Designing a minibinder against a bacterial DUF559 protein

The target is a bacterial protein containing a DUF559 domain, and the sequence used here may be just one domain of it. The site spans a stretch of strand and loop rich in small and nonpolar residues, flanked by helices bearing polar and charged side chains.

Target sequence: MRRLVRPSREEQLSQLRSQTPAGSFQRRLLDVLGEGGYRLPDAAGKLIEAPACAVDFFYAPNVCVFCEGPAQDQQMEAARDRELHMALVQRGYRVLVIRCDQDIRSQLAQYPEVFGLPEGR

Starting binder, 68 residues: GLAELLREFRPQFARNFGPGFQREAADIKQLQAEGKIDLAEQHRRIKRVAARYFDLYRRERPKFMAAQ

Modelled complex:
């Protein structure tokens, strides 16, 4: 075990960034969370076995956040995504979808119990 | 209805497909750690694998429903 104490905010942000591709919607959301002083996710790219999925960001104990872009990029997967999200909810997860091609801060403001309040706002 | 579908999906999906998904995802992550693919490619491949395992359950769901 490399650590006896929790990582600093800066260390946590660095770890999360190392798991998000440059230029991705995930990176865009993470940068807003970091720069705005919001609560940082506990994990990026978390794998859930049942149902099988990769969650873009996870907030313990049960919040799954997915980053979405333009609707045409997701057209073929819409029905699958709805079924996946319902399956997650049935297993006790909470599902939040953030449209990272739209105003991110206004969406974060809808869930202060998850993301916290922005620093200095 | 939908509630019944979700209840039946959860136990069977976890038992039958979860470990396979985890093994394939681990192999993909290892390729990235070895420098053979970048992080963006890792992300794309893992999402594709996850979708395949979930789609497999969707296609097999009628067989599970009929067997009950």
């Amino acid at each position: 075990m490399r650590r006896l104490v929790r990582p600093s905010r800066e260390e946590q942000l660095s770890q999360l960034r190392s798991q998000t591709p440059a230029g991705s919607f995930q990176r865009r959301l993470l940068d807003v969370l970091g720069e705005g002083g919001y609560r940082l996710p506990d994990a990026a790219g978390k794998l859930i076995e049942a149902p099988a999925c990769a969650v873009d960001f996870f907030y313990a104990p049960n919040v799954c956040v997915f980053c979405e872009g333009p609707a045409q990029d997701q057209q073929m997967e819409a029905a699958r995504d709805r079924e996946l999200h319902m399956a997650l909810v049935q297993r006790g997860y909470r599902v939040l979808v953030i449209r990272c091609d739209q105003d991110i801060r206004s969406q974060l403001a809808q869930y202060p119990e998850v993301f916290g309040l922005p620093e200095g706002r | 209805g939908l509630a019944e579908l979700l209840r039946e999906f959860r136990p069977q999906f976890a038992r039958n497909f979860g470990p396979g998904f985890q093994r394939e995802a681990a192999d993909i992550k290892q390729l990235q750690a070895e420098g053979k693919i970048d992080l963006a490619e890792q992300h794309r491949r893992i999402k594709r694998v996850a979708a395949r395992y979930f789609d497999l359950y969707r296609r097999e769901r009628p067989k599970f429903m009929a067997a009950q």

The binder has two helices, with the second making most of the initial contacts. Every replacement is made in the binder, on the best design so far, called the current lead. All structures and binding effects described here are computed, not measured.

The first variant has serine in place of Leu39 and leucine in place of Ile46. Leu39 rests against the target's Gln19, Thr20 and Pro21, while Ile46 only grazes its Leu47 and Ala54. The pair is predicted to impair binding. No reliable pose emerges, though serine plausibly offers too little nonpolar surface to cover the proline.

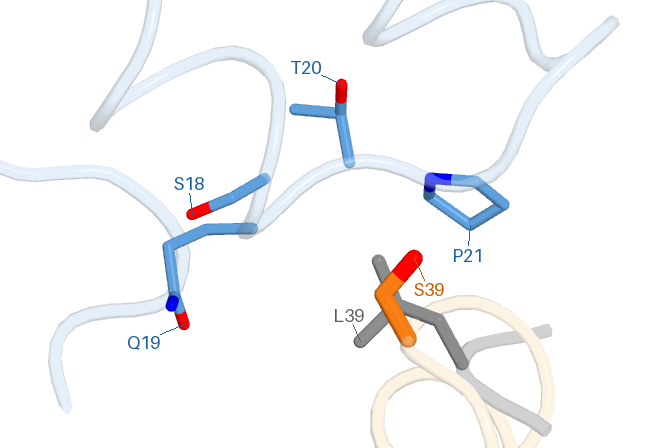
Serine in place of Leu39 near target Gln19, Thr20 and Pro21, with the old side chain gray, the new one orange and target residues blue. Each close-up shows one of several predicted models, with close polar atoms joined by dashes; some don't hold up in repeat predictions, and the text doesn't count them.

Next comes valine in place of Ala50, a second-helix residue that sits against the target's Cys53. This variant comes out behind in the prediction. Its placement is uncertain, but a gap that suits a methyl group may be too tight for a branched side chain.

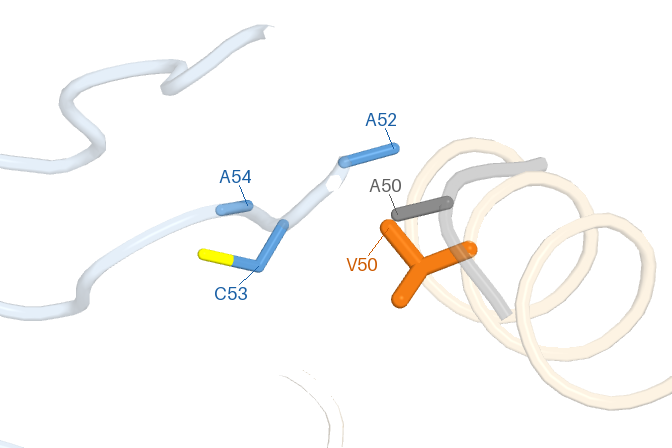
Valine in place of Ala50, overlaid on the lead's pose, with target Ala52, Cys53 and Ala54.

In the first helix, leucine goes in place of Ala14, which has no steady target contact, and arginine in place of Lys29, which brushes target Leu47. Together they are expected to reduce affinity. With no dependable pose, the cause is unclear.

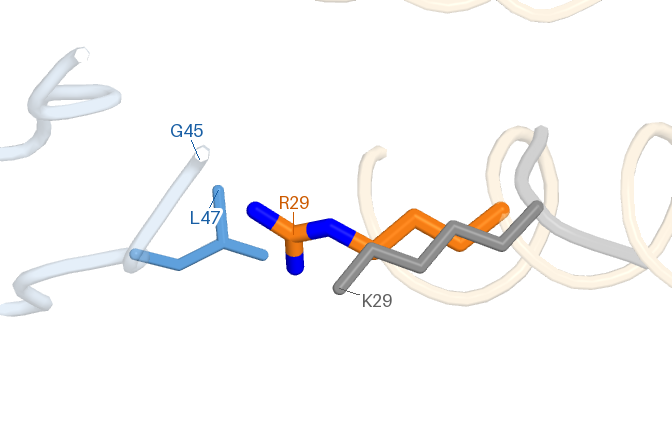
Arginine in place of Lys29, overlaid on the lead's pose, with target Gly45 and Leu47.

Another variant has lysine in place of Arg7 and methionine in place of Tyr53. Arg7 lacks a lasting contact, and Tyr53 just reaches the target's Ala52. The prediction puts it behind, without a settled pose. Losing the ring might disturb the binder's own packing.

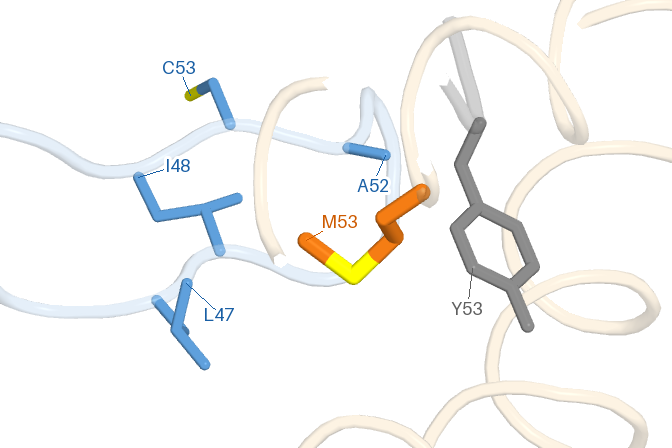
Methionine in place of Tyr53, near target Leu47, Ile48, Ala52 and Cys53.

Tyrosine in place of Arg7, away from the interface, is then paired with phenylalanine in place of Leu39, over target Gln19 to Pro21. Binding is predicted to suffer. The complex is not modelled convincingly, and either new ring could be responsible.

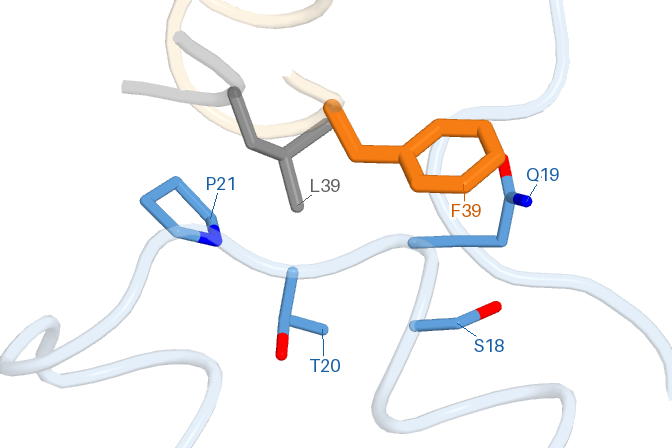
Phenylalanine in place of Leu39, beside target Ser18 through Pro21.

Lysine in place of Phe21 comes with histidine in place of Arg58. Phe21 covers the target's Leu47, Ala52 and Cys53, and Arg58 forms a salt bridge with its Glu83 while lying near the like-charged Arg80. Affinity is expected to fall. The pose is unresolved, but putting a charge on a nonpolar patch and giving up a salt bridge could both be costly.

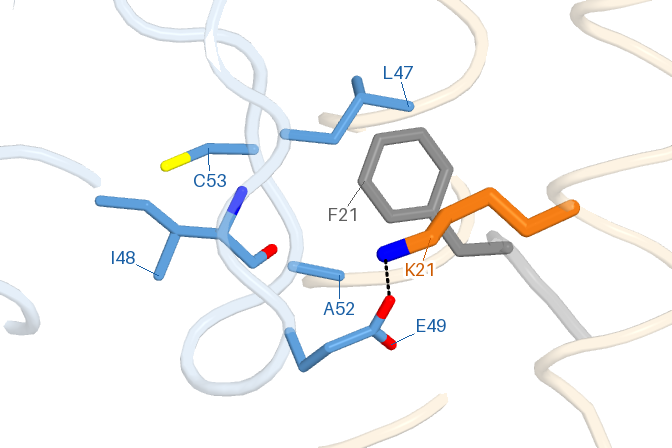
Lysine in place of Phe21, facing target Leu47, Ala52 and Cys53.

The next variant has glutamate in place of Lys47, the salt-bridge partner of target Asp56, and isoleucine in place of Ala50, against target Cys53. It comes out behind in the prediction and has no trustworthy pose. Glutamate would probably repel Asp56, and isoleucine may crowd the space much as valine might.

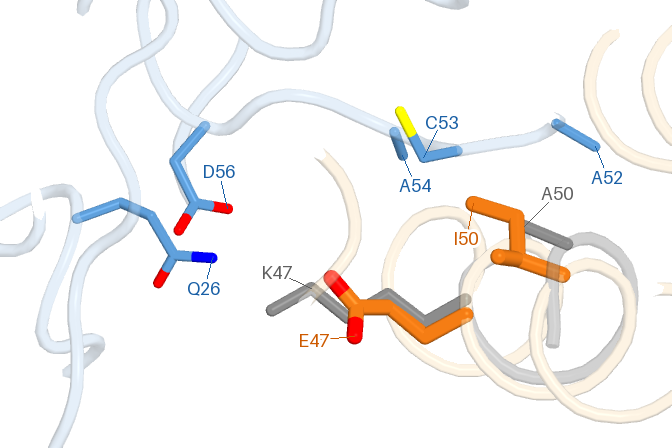
Glutamate in place of Lys47 and isoleucine in place of Ala50, overlaid on the lead's pose, with target Cys53 and Asp56.

Arginine goes in place of Gly18, which skims the target's Glu49, and methionine in place of Ala40, which meets its Pro21. These replacements are predicted to impair binding. No clear pose forms, though both add bulk where there may be little room.

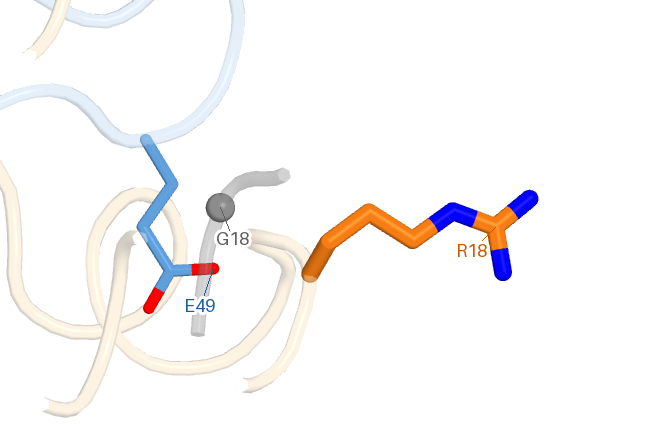
Arginine in place of Gly18, overlaid on the lead's pose, with target Glu49.

Phenylalanine in place of Leu6, which has no regular target partner, accompanies tyrosine in place of Phe54, which nestles among target Pro51, Arg80, Glu83 and Leu84. The variant is expected to reduce affinity. Its position is uncertain, but a hydroxyl could be awkward to bury in that pocket.

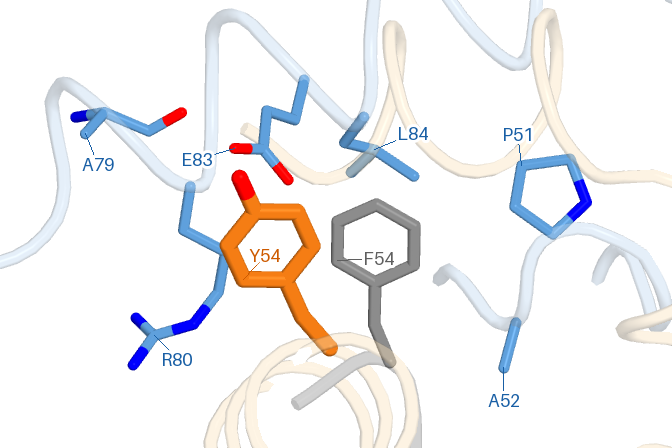
Tyrosine in place of Phe54, overlaid on the lead's pose, among target Pro51, Arg80, Glu83 and Leu84.

Histidine in place of the same Phe54 is tried with glutamine in place of His43, which touches target Pro21 and hydrogen-bonds to target Gln26. This variant probably comes out behind in the prediction. There is no firm pose, although a smaller, more polar ring may fill the pocket less well.

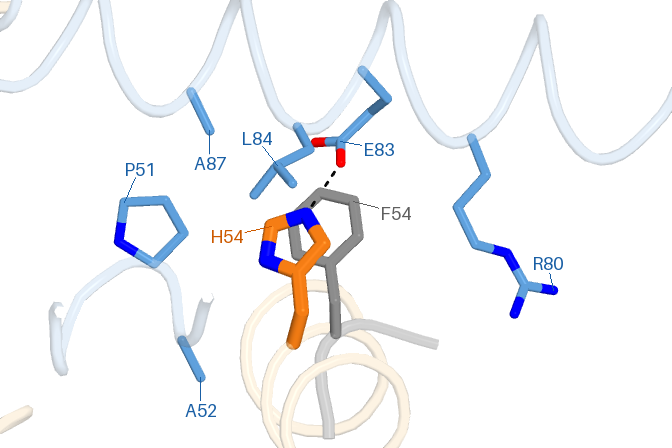
Histidine in place of Phe54, near target Pro51, Arg80, Glu83 and Leu84.

Phenylalanine in place of Leu39, against target Gln19 to Pro21, now appears alone. It is predicted to impair binding, again without a reliable pose. The ring is thus unfavorable by itself, perhaps because leucine's shape fits this surface better.

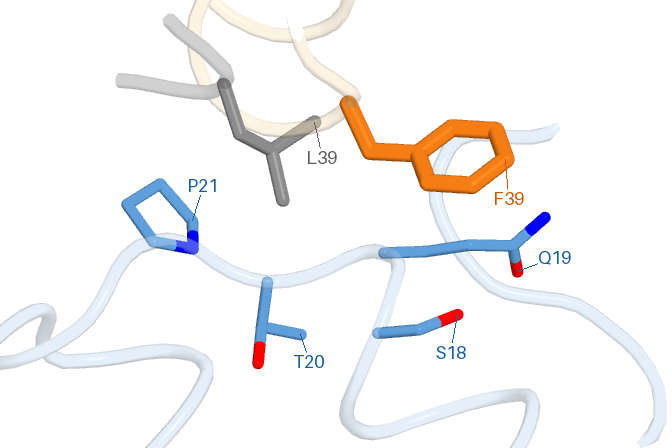
Phenylalanine in place of Leu39, next to target Gln19, Thr20 and Pro21.

Arginine in place of Ala14 is combined with histidine in place of Gln32. Neither original residue touches the target consistently. The variant comes out far ahead in the prediction and becomes the current lead. The new side chains make no steady contact either, so contacts do not explain the gain, and neither replacement can take sole credit.

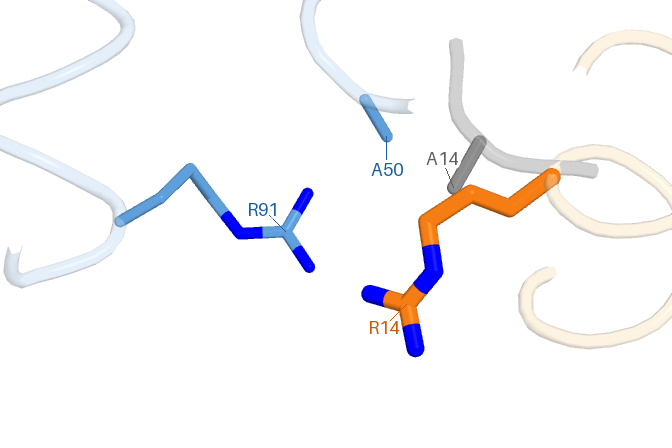
Arginine in place of Ala14, with target Ala50 and Arg91.

On this background, tyrosine goes in place of Phe54, in its pocket, and histidine in place of Tyr57, which leans on target Pro51. The pair is expected to reduce affinity. Tyr54 keeps the pocket contacts and hydrogen-bonds to the backbone of target Glu83 and Leu84, but His57 loses the proline. The added bonds may not repay that loss and the cost of burying a hydroxyl.

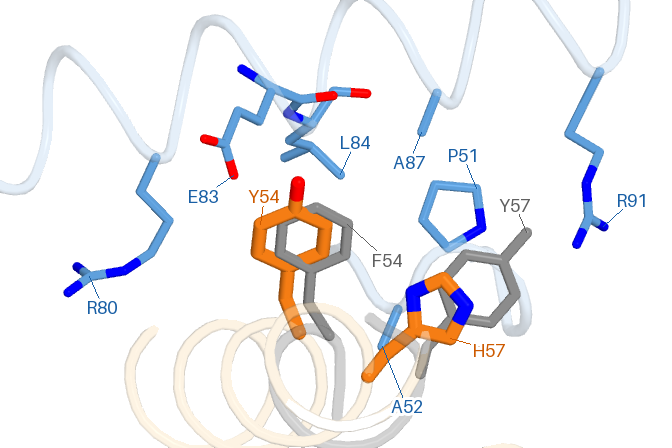
Tyrosine in place of Phe54 and histidine in place of Tyr57, near target Pro51, Glu83 and Leu84.

Tryptophan in place of Phe54, in the same pocket, is joined by lysine in place of Arg61, which has no stable contact. The prediction places this variant behind. Trp54 additionally reaches target Ala87 and hydrogen-bonds to the backbone of target Arg80, while Lys61 stays unengaged. Contacts do not account for the decline, though the larger ring might strain the fit.

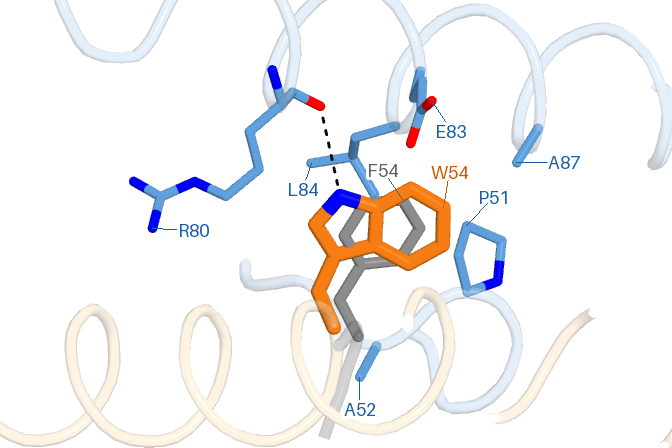
Tryptophan in place of Phe54, among target Pro51, Arg80, Leu84 and Ala87.

The next variant has tryptophan in place of Arg10, a first-helix residue with no steady target partner. It is predicted to improve binding and is carried forward. Trp10 lies against target Ala50, Pro51, Ala87 and Arg91, while the binder's Phe13 now meets target Ala50 and its Arg14 meets target Glu49. The broad ring likely covers unused surface and draws the first helix into the interface.

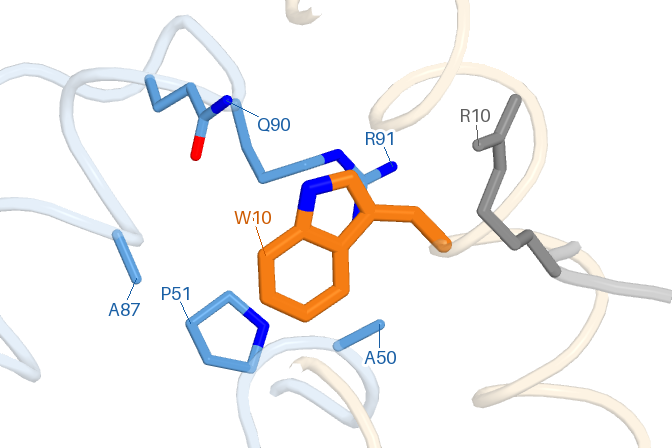
Tryptophan in place of Arg10, with the old binder overlaid on the new pose, near target Ala50, Pro51, Ala87 and Arg91.

Histidine goes in place of Gln22, which hydrogen-bonds to target Glu49, and glutamine in place of Lys47, which pairs with target Asp56 and bonds to the backbone of target Ala54. Affinity is expected to drop. His22 keeps its hydrogen bond and adds target Leu47, but Gln47 only grazes Ala54, and the binder's Ala40 leaves target Pro21. The lost salt bridge is a likely cause.

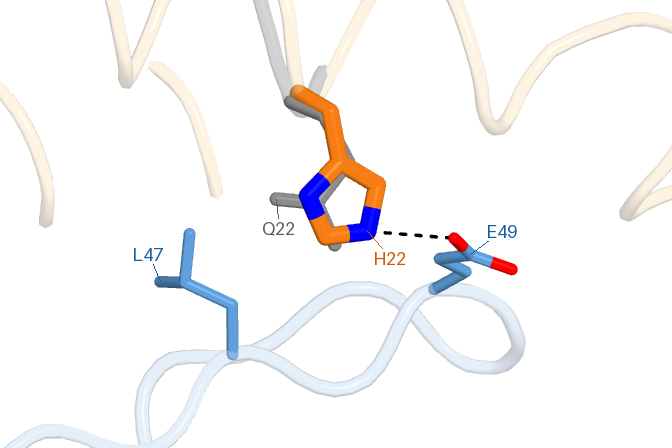
Histidine in place of Gln22, beside target Leu47 and Glu49.

Tryptophan in place of Phe21, now on target Leu47, Glu49 and Ala52, comes with glutamine in place of Arg58, the partner of target Glu83. The combination is predicted to impair binding. Trp21 adds target Cys53 and a hydrogen bond to the backbone of target Ile48, but Gln58 scarcely reaches Glu83. The binder's Phe13 also loses its contact, and its Lys47 a backbone bond. These losses seem to outweigh the additions.

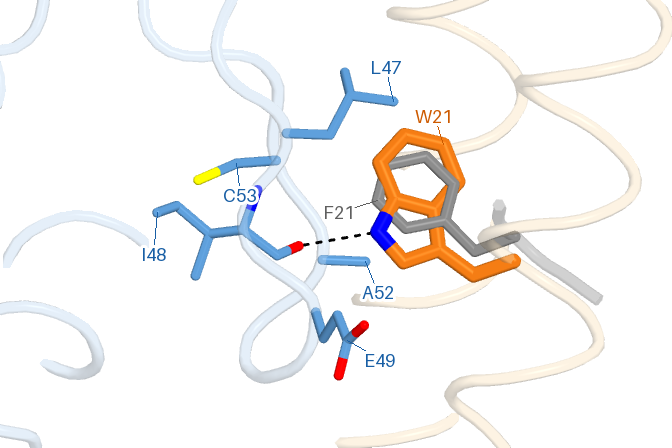
Tryptophan in place of Phe21, near target Leu47, Ile48, Glu49 and Cys53.

Isoleucine goes in place of Arg14, which lies along target Glu49, and phenylalanine in place of Ala40, against target Pro21. This variant comes out far behind in the prediction. Ile14 touches target Ala50 instead, and Phe40 still meets the proline. Elsewhere, Trp10 loses target Ala87, Phe13 loses target Ala50 and the binder's Lys47 loses its backbone bond, suggesting that one or both replacements shift the whole binder.

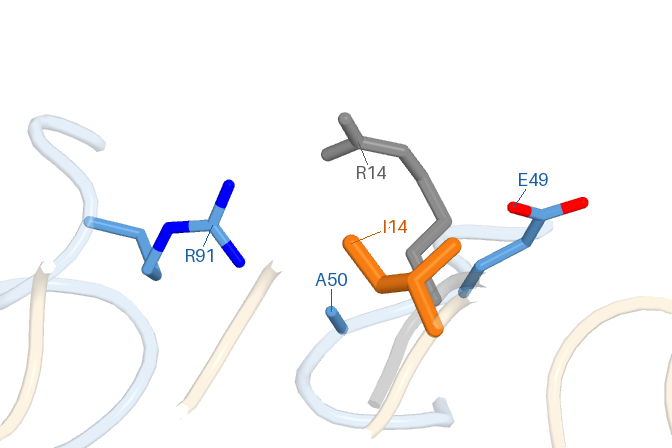
Isoleucine in place of Arg14, with target Glu49, Ala50 and Arg91.

Glutamate in place of Arg7 is paired with alanine in place of Pro62, neither of which has a steady target contact. The variant is expected to enhance affinity and becomes the current lead. Both positions remain out of contact, but Trp10 trades target Pro51 and Ala87 for Gln90, Phe21 gains target Cys53, and His43 settles against target Gln26. The effect is probably indirect: alanine suits a helix better than proline, and glutamate reduces the binder's positive charge.

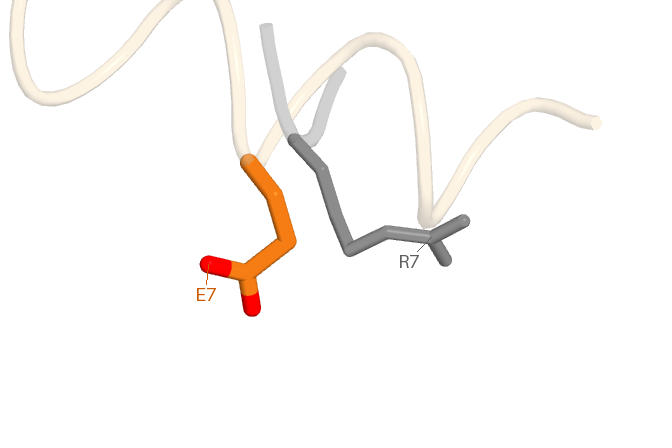
Glutamate in place of Arg7, with no target residue close enough to be drawn.

That variant is the best overall, carrying Glu7, Trp10, Arg14, His32 and Ala62. It comes out far ahead of the starting design in the prediction, with a confidently modelled interface.

Final binder: GLAELLEEFWPQFRRNFGPGFQREAADIKQLHAEGKIDLAEQHRRIKRVAARYFDLYRRERAKFMAAQ

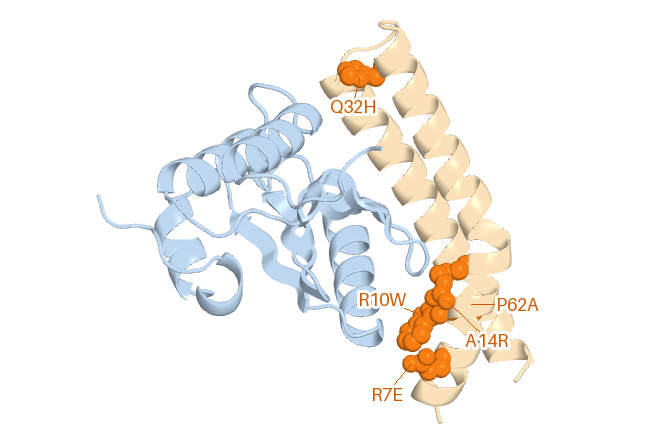
The final complex, with the target pale blue, the binder pale orange and side chains that differ from the start as orange spheres.

For this target, the predictions favor a nonpolar core with polar anchors around it. The binder's Phe21 covers target Leu47, Ala52 and Cys53, Phe54 fills the pocket by target Pro51 and Leu84, and Tyr57 rests on that same proline. Leucine suits position 39 over target Pro21, and a small alanine suits position 50 against target Cys53. A large aromatic at position 10 extends the interface toward target Gln90 and Arg91.

Around that core, the modelled binder sets Lys47 against target Asp56, Asp55 against Arg80 and Arg58 against Glu83. Its Gln22, His43 and Arg61 hydrogen-bond to target Glu49, Gln26 and Gln90 respectively, and its Arg14 lies along Glu49.

The predictions argue against branching at binder position 50 and a bulky ring at 39. Less firmly, since these replacements came in pairs, they discourage enlarging Ala40, exchanging Phe21 or Phe54, and removing the positive charge at 47 or 58.